Mutational analysis of an antibody Fv directed at DNA polymerase III subunit chi

The starting design was an antibody Fv set against a helix and neighbouring loops of DNA polymerase III subunit chi, from unclassified Betaproteobacteria. All structures and binding outcomes described here were computed, and none was measured.

Target sequence: MTRVDFYFNVSNQLSFACRLIRKVYYDSTINCWEPMLVFCSDKNKLNDFNELLYSFSSLDFLPHIEIGDQLEGKTPIILSQNPWIPVLPRRAKLLLNLDNKICQSFCSFDRVVELVGNMETEKLPAREKFVFYKNRGFEIHNHDIHGKA

Starting design: VH: DVQLQESGPSLVKPSQTLSLTCSVTGDSDSDHPWSWIRKFPGNRLEYMGYVNPKGNTVYNPSLKSRISITRDTSKNQYYLDLNSVTTEDTATYYCANGPARYWGQGTLVTVSA VL: DIVLTQSPATLSVTPGNSVSLSCRASQSVSKSLHWYQQKSHESPRLLIKAAKLRASGIPSRFSGSGSGTDFTLSINSVETEDFGMYFCQQMLLFPFTFGGGTKLEIK

Computed backbone of the complex, before any changes:
């Protein structure tokens, strides 16, 4: 059953997302094809994140593709604007949701990560997502990132 | 600043094990892989493998039964062992980190009887 | 394994002129391609990461472009210190393969 992790007080959403993905990527074992998916319907925000994954650390390089690339089933990190994500060759490890709405395919993932920033405009959409998951009986874990990047 | 220094023998006999050490100073970021890369005569580069921050290793399939990459975090050292070498393993060996932003100076290892 | 083909193998240029070096991948690597410079008796030096992002300390005369299978390293107004070997590397799929190199030499 899908586990939902909410991260609160995230001061820089995209930077935090890069570091989270890096941690999950390095926790992977050799020859593990359990992909991670990043969902964002806003094309400009997803493009910004795409470039940030290449540049956020001078010491790291996280291989990733946009969905629809022939390599999507072999690459550990996949970016998508489409909320209806096609069936992957293997059950995906993590969904990182950068969008204000629920990703409609979220049940296909072991873990869903939701990020909530400090702005009031982010709190209502986050509350709606929290209620959605709670009312459907999903396991929810809350993480207060205050003062952490 | 991160500094890498390779050390080990410059000459190894065929069928023996090539063993090299990478000593690292100035590294304050442990959240990236450490790798071994070699350059053959004729300028061909080969990425041999890496060890990630969790201690997991990934090896080039061309070397998988012969290669071992290990680490000693207390000494900030990383090791390459390449078993059963032949003259075709003659190369300059480099340690590197991350997307190979920092490279060691390289050490030439010759495999010859 | 993803094969990277660099062309030309050798490129002769007069200082002050501009050049372009090519790297072609046997299958798409998206933007996951690095460029390195290696001068005689030195270690490789990262020039460009992720097809177009200059590494810290690299002069602006170096630029990279491309995505998918075709990539270009451009050197605007070549200086005498730029002569040496240039390698591309893909980091999308392990093993992270390198191109065969382009030697940039004085004409």
């Amino acid at each position: 059953m899908t586990r939902v992790d909410f991260y609160f007080n995230v001061s820089n959403q995209l930077s935090f997302a890069c570091r989270l993905i890096r941690k999950v990527y390095y926790d992977s074992t050799i020859n593990c094809w359990e992909p991670m998916l990043v969902f964002c319907s806003d094309k400009n925000k997803l493009n910004d994140f795409n470039e940030l994954l290449y540049s956020f650390s001078s010491l790291d390089f996280l291989p990733h593709i946009e969905i629809g690339d022939q390599l999507e089933g072999k690459t550990p990190i996949i970016l998508s604007q489409n909320p209806w994500i096609p069936v992957l060759p293997r059950r995906a490890k993590l969904l990182l949701n950068l969008d204000n709405k629920i990703c409609q395919s979220f049940c296909s993932f072991d873990r869903v990560v939701e990020l909530v920033g400090n702005m009031e405009t982010e709190k209502l959409p986050a509350r709606e997502k929290f209620v959605f998951y709670k009312n459907r009986g999903f396991e929810i874990h809350n993480h207060d990132i205050h003062g952490k990047a | 600043d991160v500094q890498l220094q390779e050390s080990g023998p410059s000459l190894v006999k065929p069928s023996q094990t090539l063993s090299l050490t990478c000593s690292v100073t100035g590294d304050s970021d442990s959240d990236h892989p450490w790798s071994w890369i070699r350059k053959f005569p004729g300028n061909r580069l080969e990425y041999m493998g890496y060890v990630n921050p969790k201690g997991n290793t990934v090896y080039n399939p061309s070397l998988k039964s012969r290669i071992s990459i290990t680490r000693d975090t207390s000494k900030n050292q990383y090791y390459l062992d390449l078993n059963s070498v032949t003259t075709e393993d003659t190369a300059t060996y480099y340690c590197a980190n991350g997307p190979a932003r920092y490279w060691g100076q390289g050490t030439l290892v010759t495999v010859s009887a | 394994d993803i094969v990277l083909t660099q062309s030309p193998a050798t490129l002769s240029v007069t200082p002050g002129n501009s050049v372009s070096l090519s790297c072609r991948a046997s299958q798409s690597v998206s933007k996951s391609l690095h460029w390195y410079q290696q001068k005689s008796h030195e270690s490789p030096r990262l020039l460009i990461k992720a097809a177009k992002l200059r590494a810290s300390g690299i002069p602006s005369r170096f630029s990279g472009s491309g995505s998918g299978t075709d990539f270009t390293l451009s050197i605007n107004s070549v200086e005498t210190e730029d002569f040496g070997m240039y390698f591309c590397q893909q980091m999308l799929l392990f093993p992270f393969t390198f191109g065969g190199g382009t030697k940039l030499e004085i004409k």

Binder residues are marked HC (heavy chain) or LC (light chain), numbered sequentially along each chain; unmarked residues belong to the target. The first two HC loops met Tyr26 and Asp27, while CDR-H3 lay along the loop from Ser58 to Phe61. The LC surrounded the helical Tyr54, shared Phe61 and reached Ile65 and Lys74. Each design was made from, and compared with, the best one so far, termed the template.

(1) With HC lysine 54 mutated to asparagine and LC leucine 53 to aspartate, predicted binding dropped sharply. In CDR-H2, HC Lys54 had formed a salt bridge with Asp27, and in CDR-L2, LC Leu53 had rested against Tyr54. The variant could not be placed reliably on the target. Removing a charge pair while setting a carboxylate beside an aromatic ring may explain this, and the starting design remained the template.

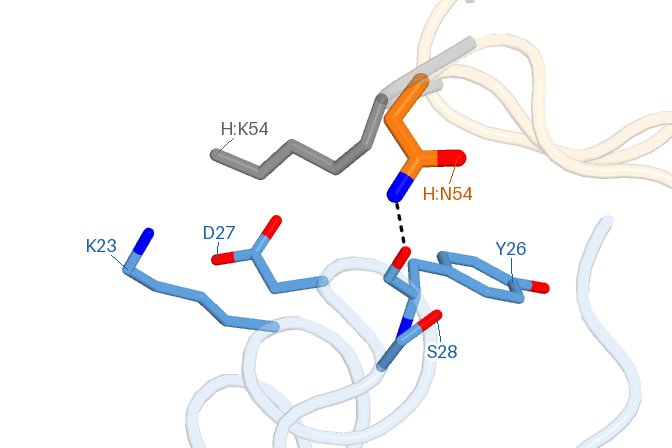
HC lysine 54 to asparagine near target Lys23, Tyr26, Asp27 and Ser28, with the old side chain gray, the new one orange and target residues blue. The close-ups each come from a single predicted structure, whose polar contacts are dashed; only those that persist from model to model count as bonds in the text.

(2) The design combining HC lysine 54 to tryptophan, HC proline 99 to glutamine and LC serine 32 to tyrosine was predicted to engage the target far less strongly than the template did. HC Pro99 had fitted against Leu59, Asp60 and Phe61, and LC Ser32, in CDR-L1, had hydrogen bonded to Tyr54. All the replacements were larger, so crowding was plausible, but no dependable binding mode emerged to show it.

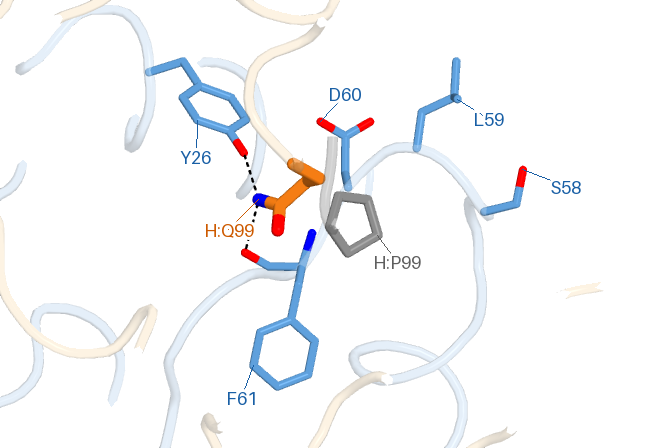
HC proline 99 to glutamine, with target Tyr26 and Ser58 to Phe61.

(3) Between the template and a design carrying HC aspartate 29 to glutamate, HC proline 33 to valine and HC tyrosine 102 to asparagine, the predicted better binder was the template, by a wide margin. In CDR-H1, HC Val33 kept the contact with Tyr26, but the longer HC Glu29 brought a negative charge close to Asp60. In CDR-H3, HC Asn102 lost the tyrosine's packing on Leu59, and HC Pro99 also left that leucine. Repulsion and poorer nonpolar cover probably outweighed the new contacts, including one between HC Arg101 and Leu59.

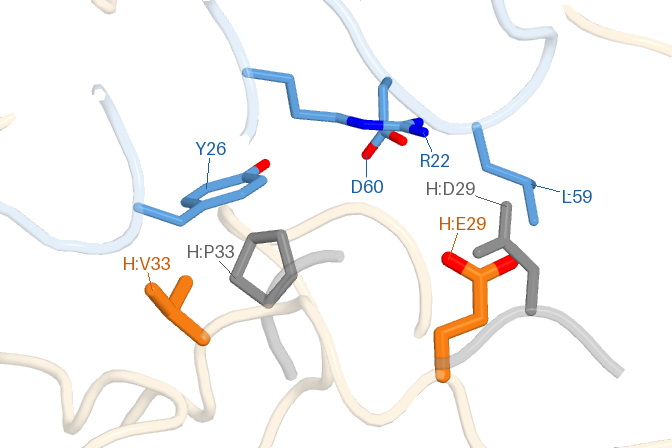
HC proline 33 to valine and aspartate 29 to glutamate, with target Arg22, Tyr26, Leu59 and Asp60.

(4) Under LC serine 32 to tyrosine and LC leucine 92 to isoleucine, modelled binding was severely impaired. The serine had bonded to Tyr54 and the leucine, in CDR-L3, had touched Ile65; the variant's position on the target was uncertain. Since design 2 also carried LC Tyr32, suspicion fell on this large ring rather than on the conservative isoleucine, though neither was tested alone.

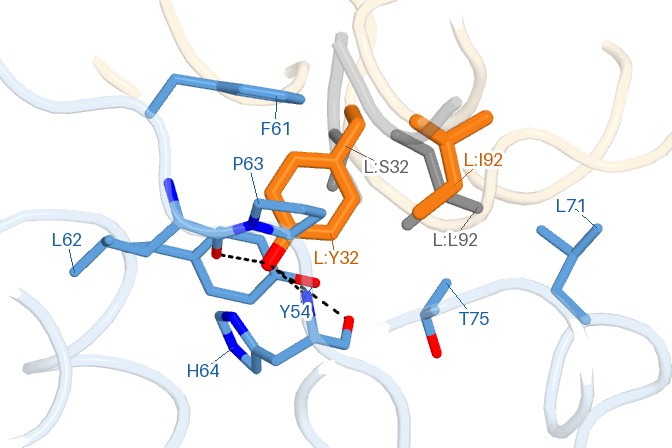
LC serine 32 to tyrosine and leucine 92 to isoleucine, with target Tyr54, Phe61 to His64, Leu71 and Thr75.

(5) Mutating HC tyrosine 50 to tryptophan, HC proline 99 to asparagine and LC serine 32 to histidine was predicted to leave the Fv better able to bind. Where the CDR-H2 tyrosine had only grazed Tyr25, the broader HC Trp50 lay against Tyr26 and Ile30. HC Asn99 hydrogen bonded to the backbone from Ser58 to Asp60. LC His32 packed against Tyr54, Pro63 and His64 and bonded to the His64 backbone, suggesting that a compact polar ring suited this site better than tyrosine. Credit could not be divided among the mutations, and all passed into the new template.

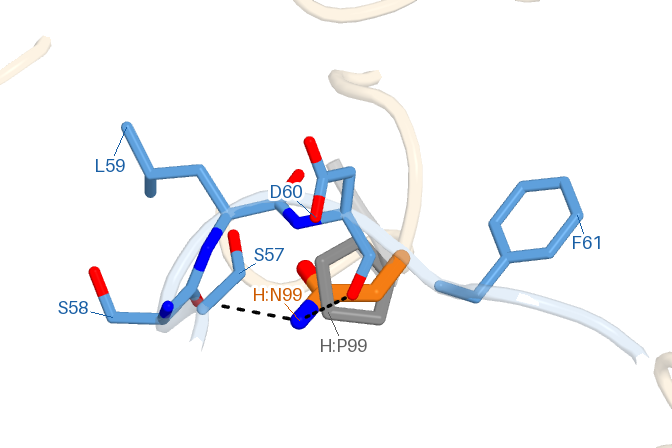
HC proline 99 to asparagine, with target Ser57 to Phe61.

(6) On assessment, HC tryptophan 50 to isoleucine, LC leucine 92 to histidine and LC phenylalanine 94 to tryptophan together appeared to hurt predicted binding. HC Ile50 no longer reached Tyr26, and LC His92 gave up the leucine's close fit with Pro63, Ile65 and Leu71. LC Trp94, like the phenylalanine before it, scarcely met the target. Lost nonpolar packing in both chains was the likely cause, and the template was kept.

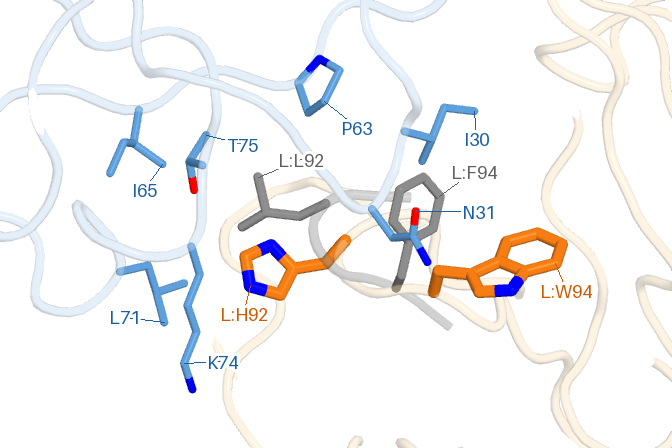
LC leucine 92 to histidine and phenylalanine 94 to tryptophan, with target Ile30, Asn31, Pro63, Ile65, Leu71, Lys74 and Thr75.

(7) Given HC asparagine 99 to proline and HC arginine 101 to glycine, predicted binding rose. The restored proline exchanged the asparagine's backbone hydrogen bonds for packing against Tyr26 and Phe61. HC Arg101 had made only glancing contact, as did the glycine, but LC His34 and the framework residue LC Leu46 now closed on Phe61. Removing the long side chain may have let that ring settle between the chains. This design became the template.

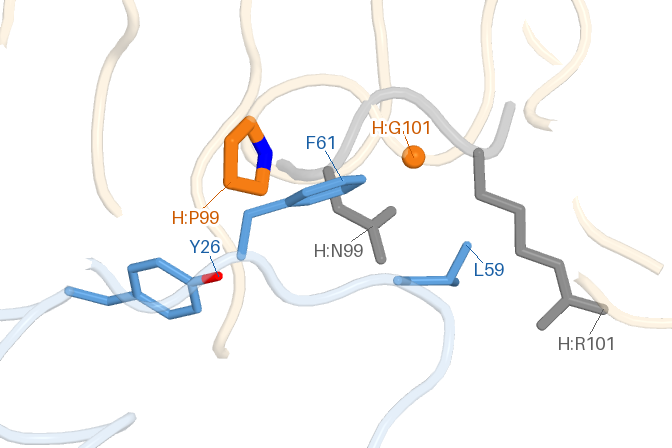
HC asparagine 99 to proline and arginine 101 to glycine, with the old binder laid onto the new pose and target Tyr26, Leu59 and Phe61 shown.

(8) The variant with HC aspartate 29 to isoleucine and LC leucine 92 to isoleucine was predicted to engage the target about as strongly as the template did. Neither residue at HC position 29 made lasting contact, and LC Ile92 touched Pro63 and Thr75 just as leucine had. The HC Lys54 salt bridge disappeared while backbone hydrogen bonds formed elsewhere. The tolerance of isoleucine here added to the suspicion of LC Tyr32 in design 4. Neither mutation was retained.

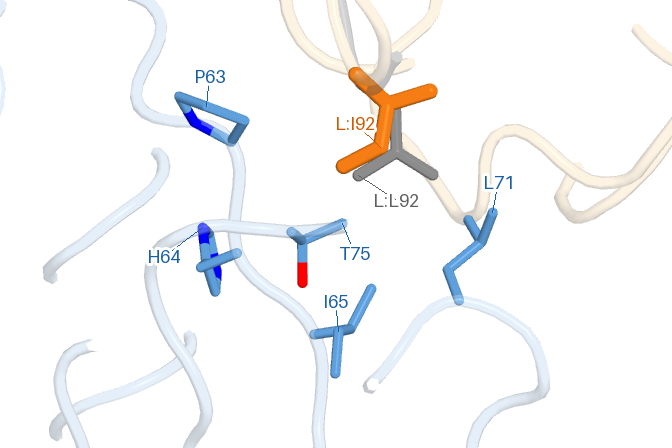
LC leucine 92 to isoleucine, with target Pro63, His64, Ile65, Leu71 and Thr75.

(9) Of the template and the design with LC leucine 92 to glutamine and LC leucine 93 to methionine, the template was the better binder in the model. LC Met93 still lay along Lys74, whereas LC Gln92 traded packing on Pro63 and Thr75 for a hydrogen bond to Thr75. As with histidine, a polar side chain seemed a poor substitute on this largely nonpolar patch.

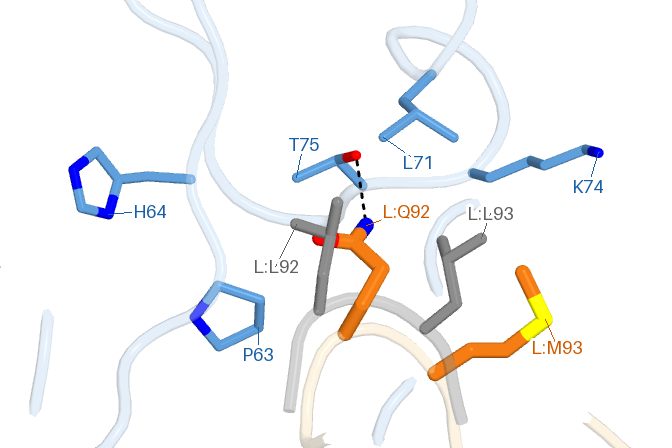
LC leucine 92 to glutamine and leucine 93 to methionine, with target Pro63, His64, Leu71, Lys74 and Thr75.

(10) With HC lysine 54 to asparagine and LC leucine 53 to valine, computed binding was impaired. HC Asn54 replaced the salt bridge with a hydrogen bond to the Asp27 backbone, and the shorter LC Val53 lost both Tyr54 and Ser55. Packing on Tyr26 and Phe61 also loosened. Because design 8 had lost the salt bridge without evident cost, the missing packing may have mattered more. The template stood.

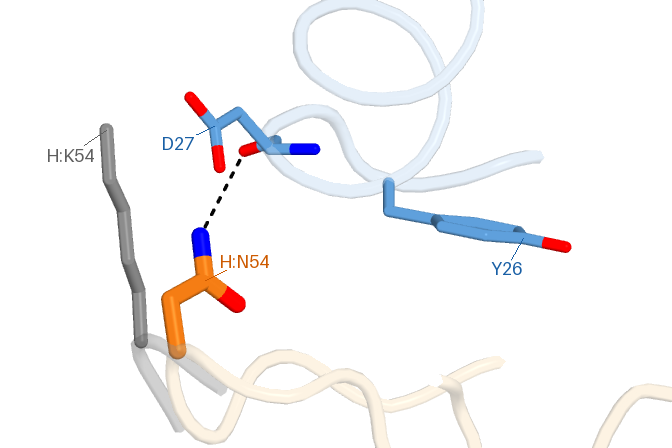
HC lysine 54 to asparagine, with target Tyr26 and Asp27.

(11) LC methionine 91 to alanine with LC leucine 92 to isoleucine was expected to leave the Fv about as able to bind as before. In CDR-L3, LC Ala91 still touched Phe61, so the length of methionine was apparently dispensable. LC Ile92 kept Pro63, although it released Thr75. The template was unchanged.

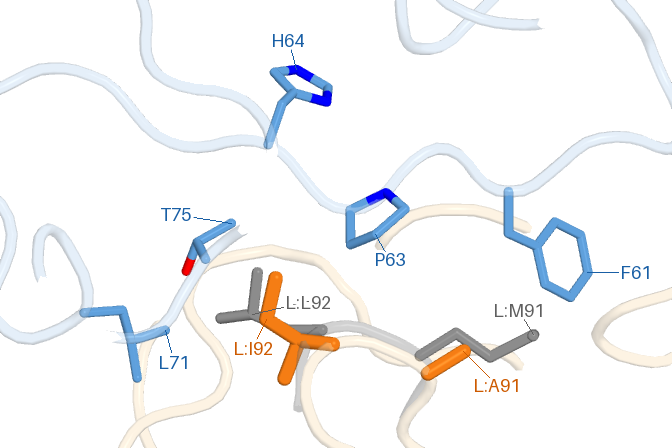
LC leucine 92 to isoleucine and methionine 91 to alanine, with target Phe61, Pro63, His64, Leu71 and Thr75.

(12) The pairing of HC asparagine 52 to phenylalanine and HC glycine 101 to asparagine seemed, in the prediction, to weaken binding. HC Phe52, in CDR-H2, still packed on Tyr26 but could not supply the asparagine's hydrogen bond to its backbone. HC Trp50 also lost Tyr26, and HC Lys54 its salt bridge. These losses presumably exceeded what HC Asn101 gained at Ser58 and Leu59, and both mutations were discarded.

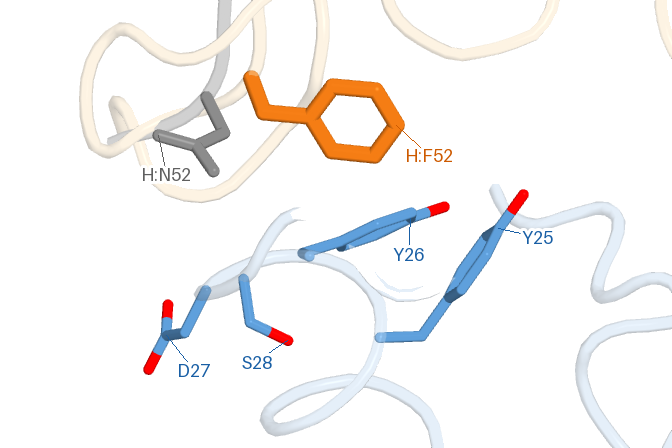
HC asparagine 52 to phenylalanine, with target Tyr25 to Ser28.

(13) After HC asparagine 97 was mutated to serine and LC glutamine 27 to tryptophan, predicted binding increased. The CDR-H3 asparagine had only brushed Leu59, and the serine made no lasting contact. In CDR-L1, the glutamine had skimmed Leu71 and Lys74, whereas LC Trp27 packed against Gln70; LC Leu92 and LC Leu93 also gained Leu71. Wider cover of this loop offered the more visible explanation, although the serine could have acted indirectly. Both mutations entered the template.

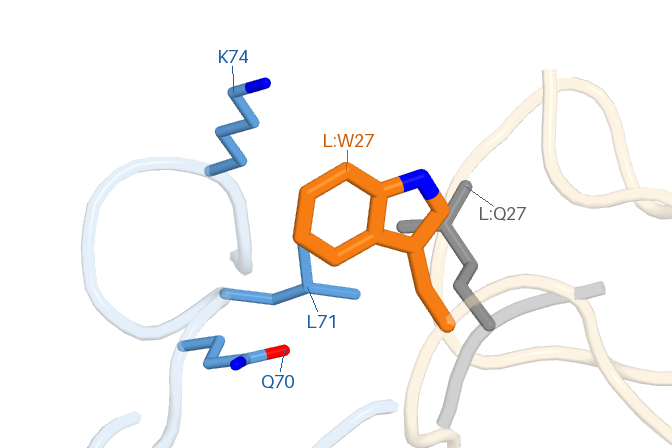
LC glutamine 27 to tryptophan, with target Gln70, Leu71 and Lys74.

(14) The design with HC aspartate 31 to arginine and HC glycine 101 to proline bound, in the model, about as strongly as the template did. In CDR-H1, HC Asp31 had made a backbone hydrogen bond with Arg22, while HC Arg31 merely grazed Tyr26. HC Pro101 added packing against Leu59 and Phe61. The effects may have cancelled, or both may have been small, and neither mutation was adopted.

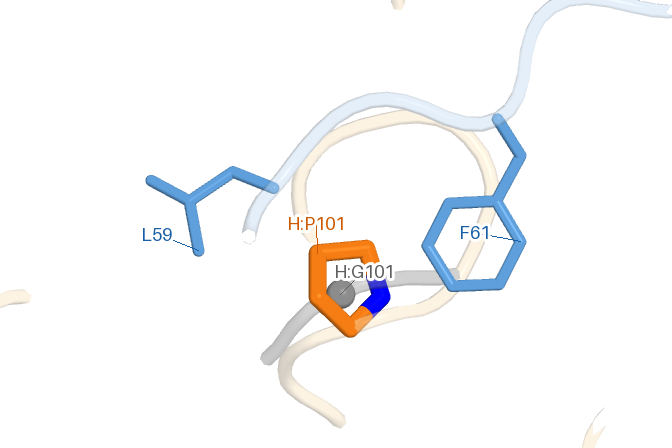
HC glycine 101 to proline, with target Leu59 and Phe61.

(15) Between the template and the variant with HC proline 99 to tyrosine and HC alanine 100 to serine, the predicted better binder was by far the template. HC Tyr99 kept Tyr26 and reached Leu59 and Asp60, but lost Phe61; HC Ser100, like alanine, made only marginal contact. Since proline and asparagine had been accommodated, whereas glutamine and tyrosine appeared only in much poorer designs, room at HC position 99 was probably limited.

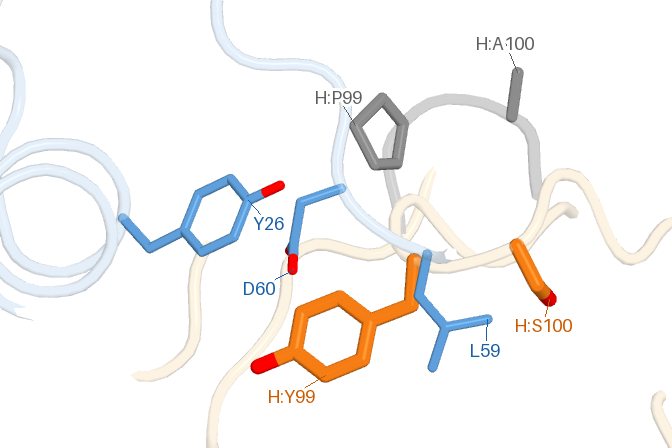
HC proline 99 to tyrosine and alanine 100 to serine, with the old binder laid onto the new pose and target Tyr26, Leu59 and Asp60 shown.

(16) Under HC tryptophan 50 to tyrosine and LC phenylalanine 94 to proline, predicted binding was greatly impaired. HC Trp50 had covered Tyr25 and Tyr26, but the tyrosine hardly reached Tyr25, and HC His32 and HC Pro99 also withdrew from Tyr26. LC position 94 made no stable contact in either form, although proline may have reshaped CDR-L3. Together with design 6, this suggested that the broad indole helped to seat the HC.

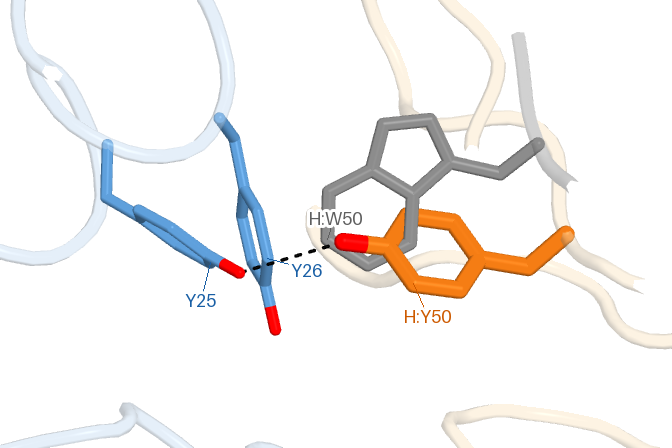
HC tryptophan 50 to tyrosine, with target Tyr25 and Tyr26.

Design 13 was therefore the best overall, with a confidently modelled interface and far better predicted binding than the starting design. It differed from the start by HC Trp50, HC Ser97, HC Gly101, LC Trp27 and LC His32.

Final design: VH: DVQLQESGPSLVKPSQTLSLTCSVTGDSDSDHPWSWIRKFPGNRLEYMGWVNPKGNTVYNPSLKSRISITRDTSKNQYYLDLNSVTTEDTATYYCASGPAGYWGQGTLVTVSA VL: DIVLTQSPATLSVTPGNSVSLSCRASWSVSKHLHWYQQKSHESPRLLIKAAKLRASGIPSRFSGSGSGTDFTLSINSVETEDFGMYFCQQMLLFPFTFGGGTKLEIK

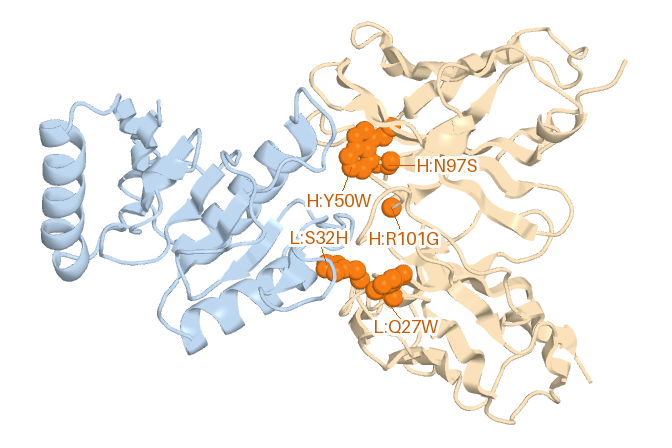
The final complex, with the target pale blue, the binder pale orange and side chains that differ from the start as orange spheres.

Although mutations were always tested in combination, the predictions favored close packing around the target's Tyr26, Tyr54 and Phe61. At Tyr26 they favored tryptophan at HC position 50, a hydrogen-bonding asparagine at HC 52 and a compact proline at HC 99, which also met Phe61. Beside Leu59 and Phe61, they favored glycine or proline at HC 101 and tyrosine at HC 102. Tyr54 was best served by histidine at LC 32 and leucine at LC 53, the Pro63 patch by leucine or isoleucine at LC 92, and Gln70 by tryptophan at LC 27. Lysine was worth keeping at HC 54, although its salt bridge appeared optional. The predictions argued against tyrosine at LC 32, large residues at HC 99, smaller ones at HC 50, polar ones at LC 92 and added negative charge near Asp60.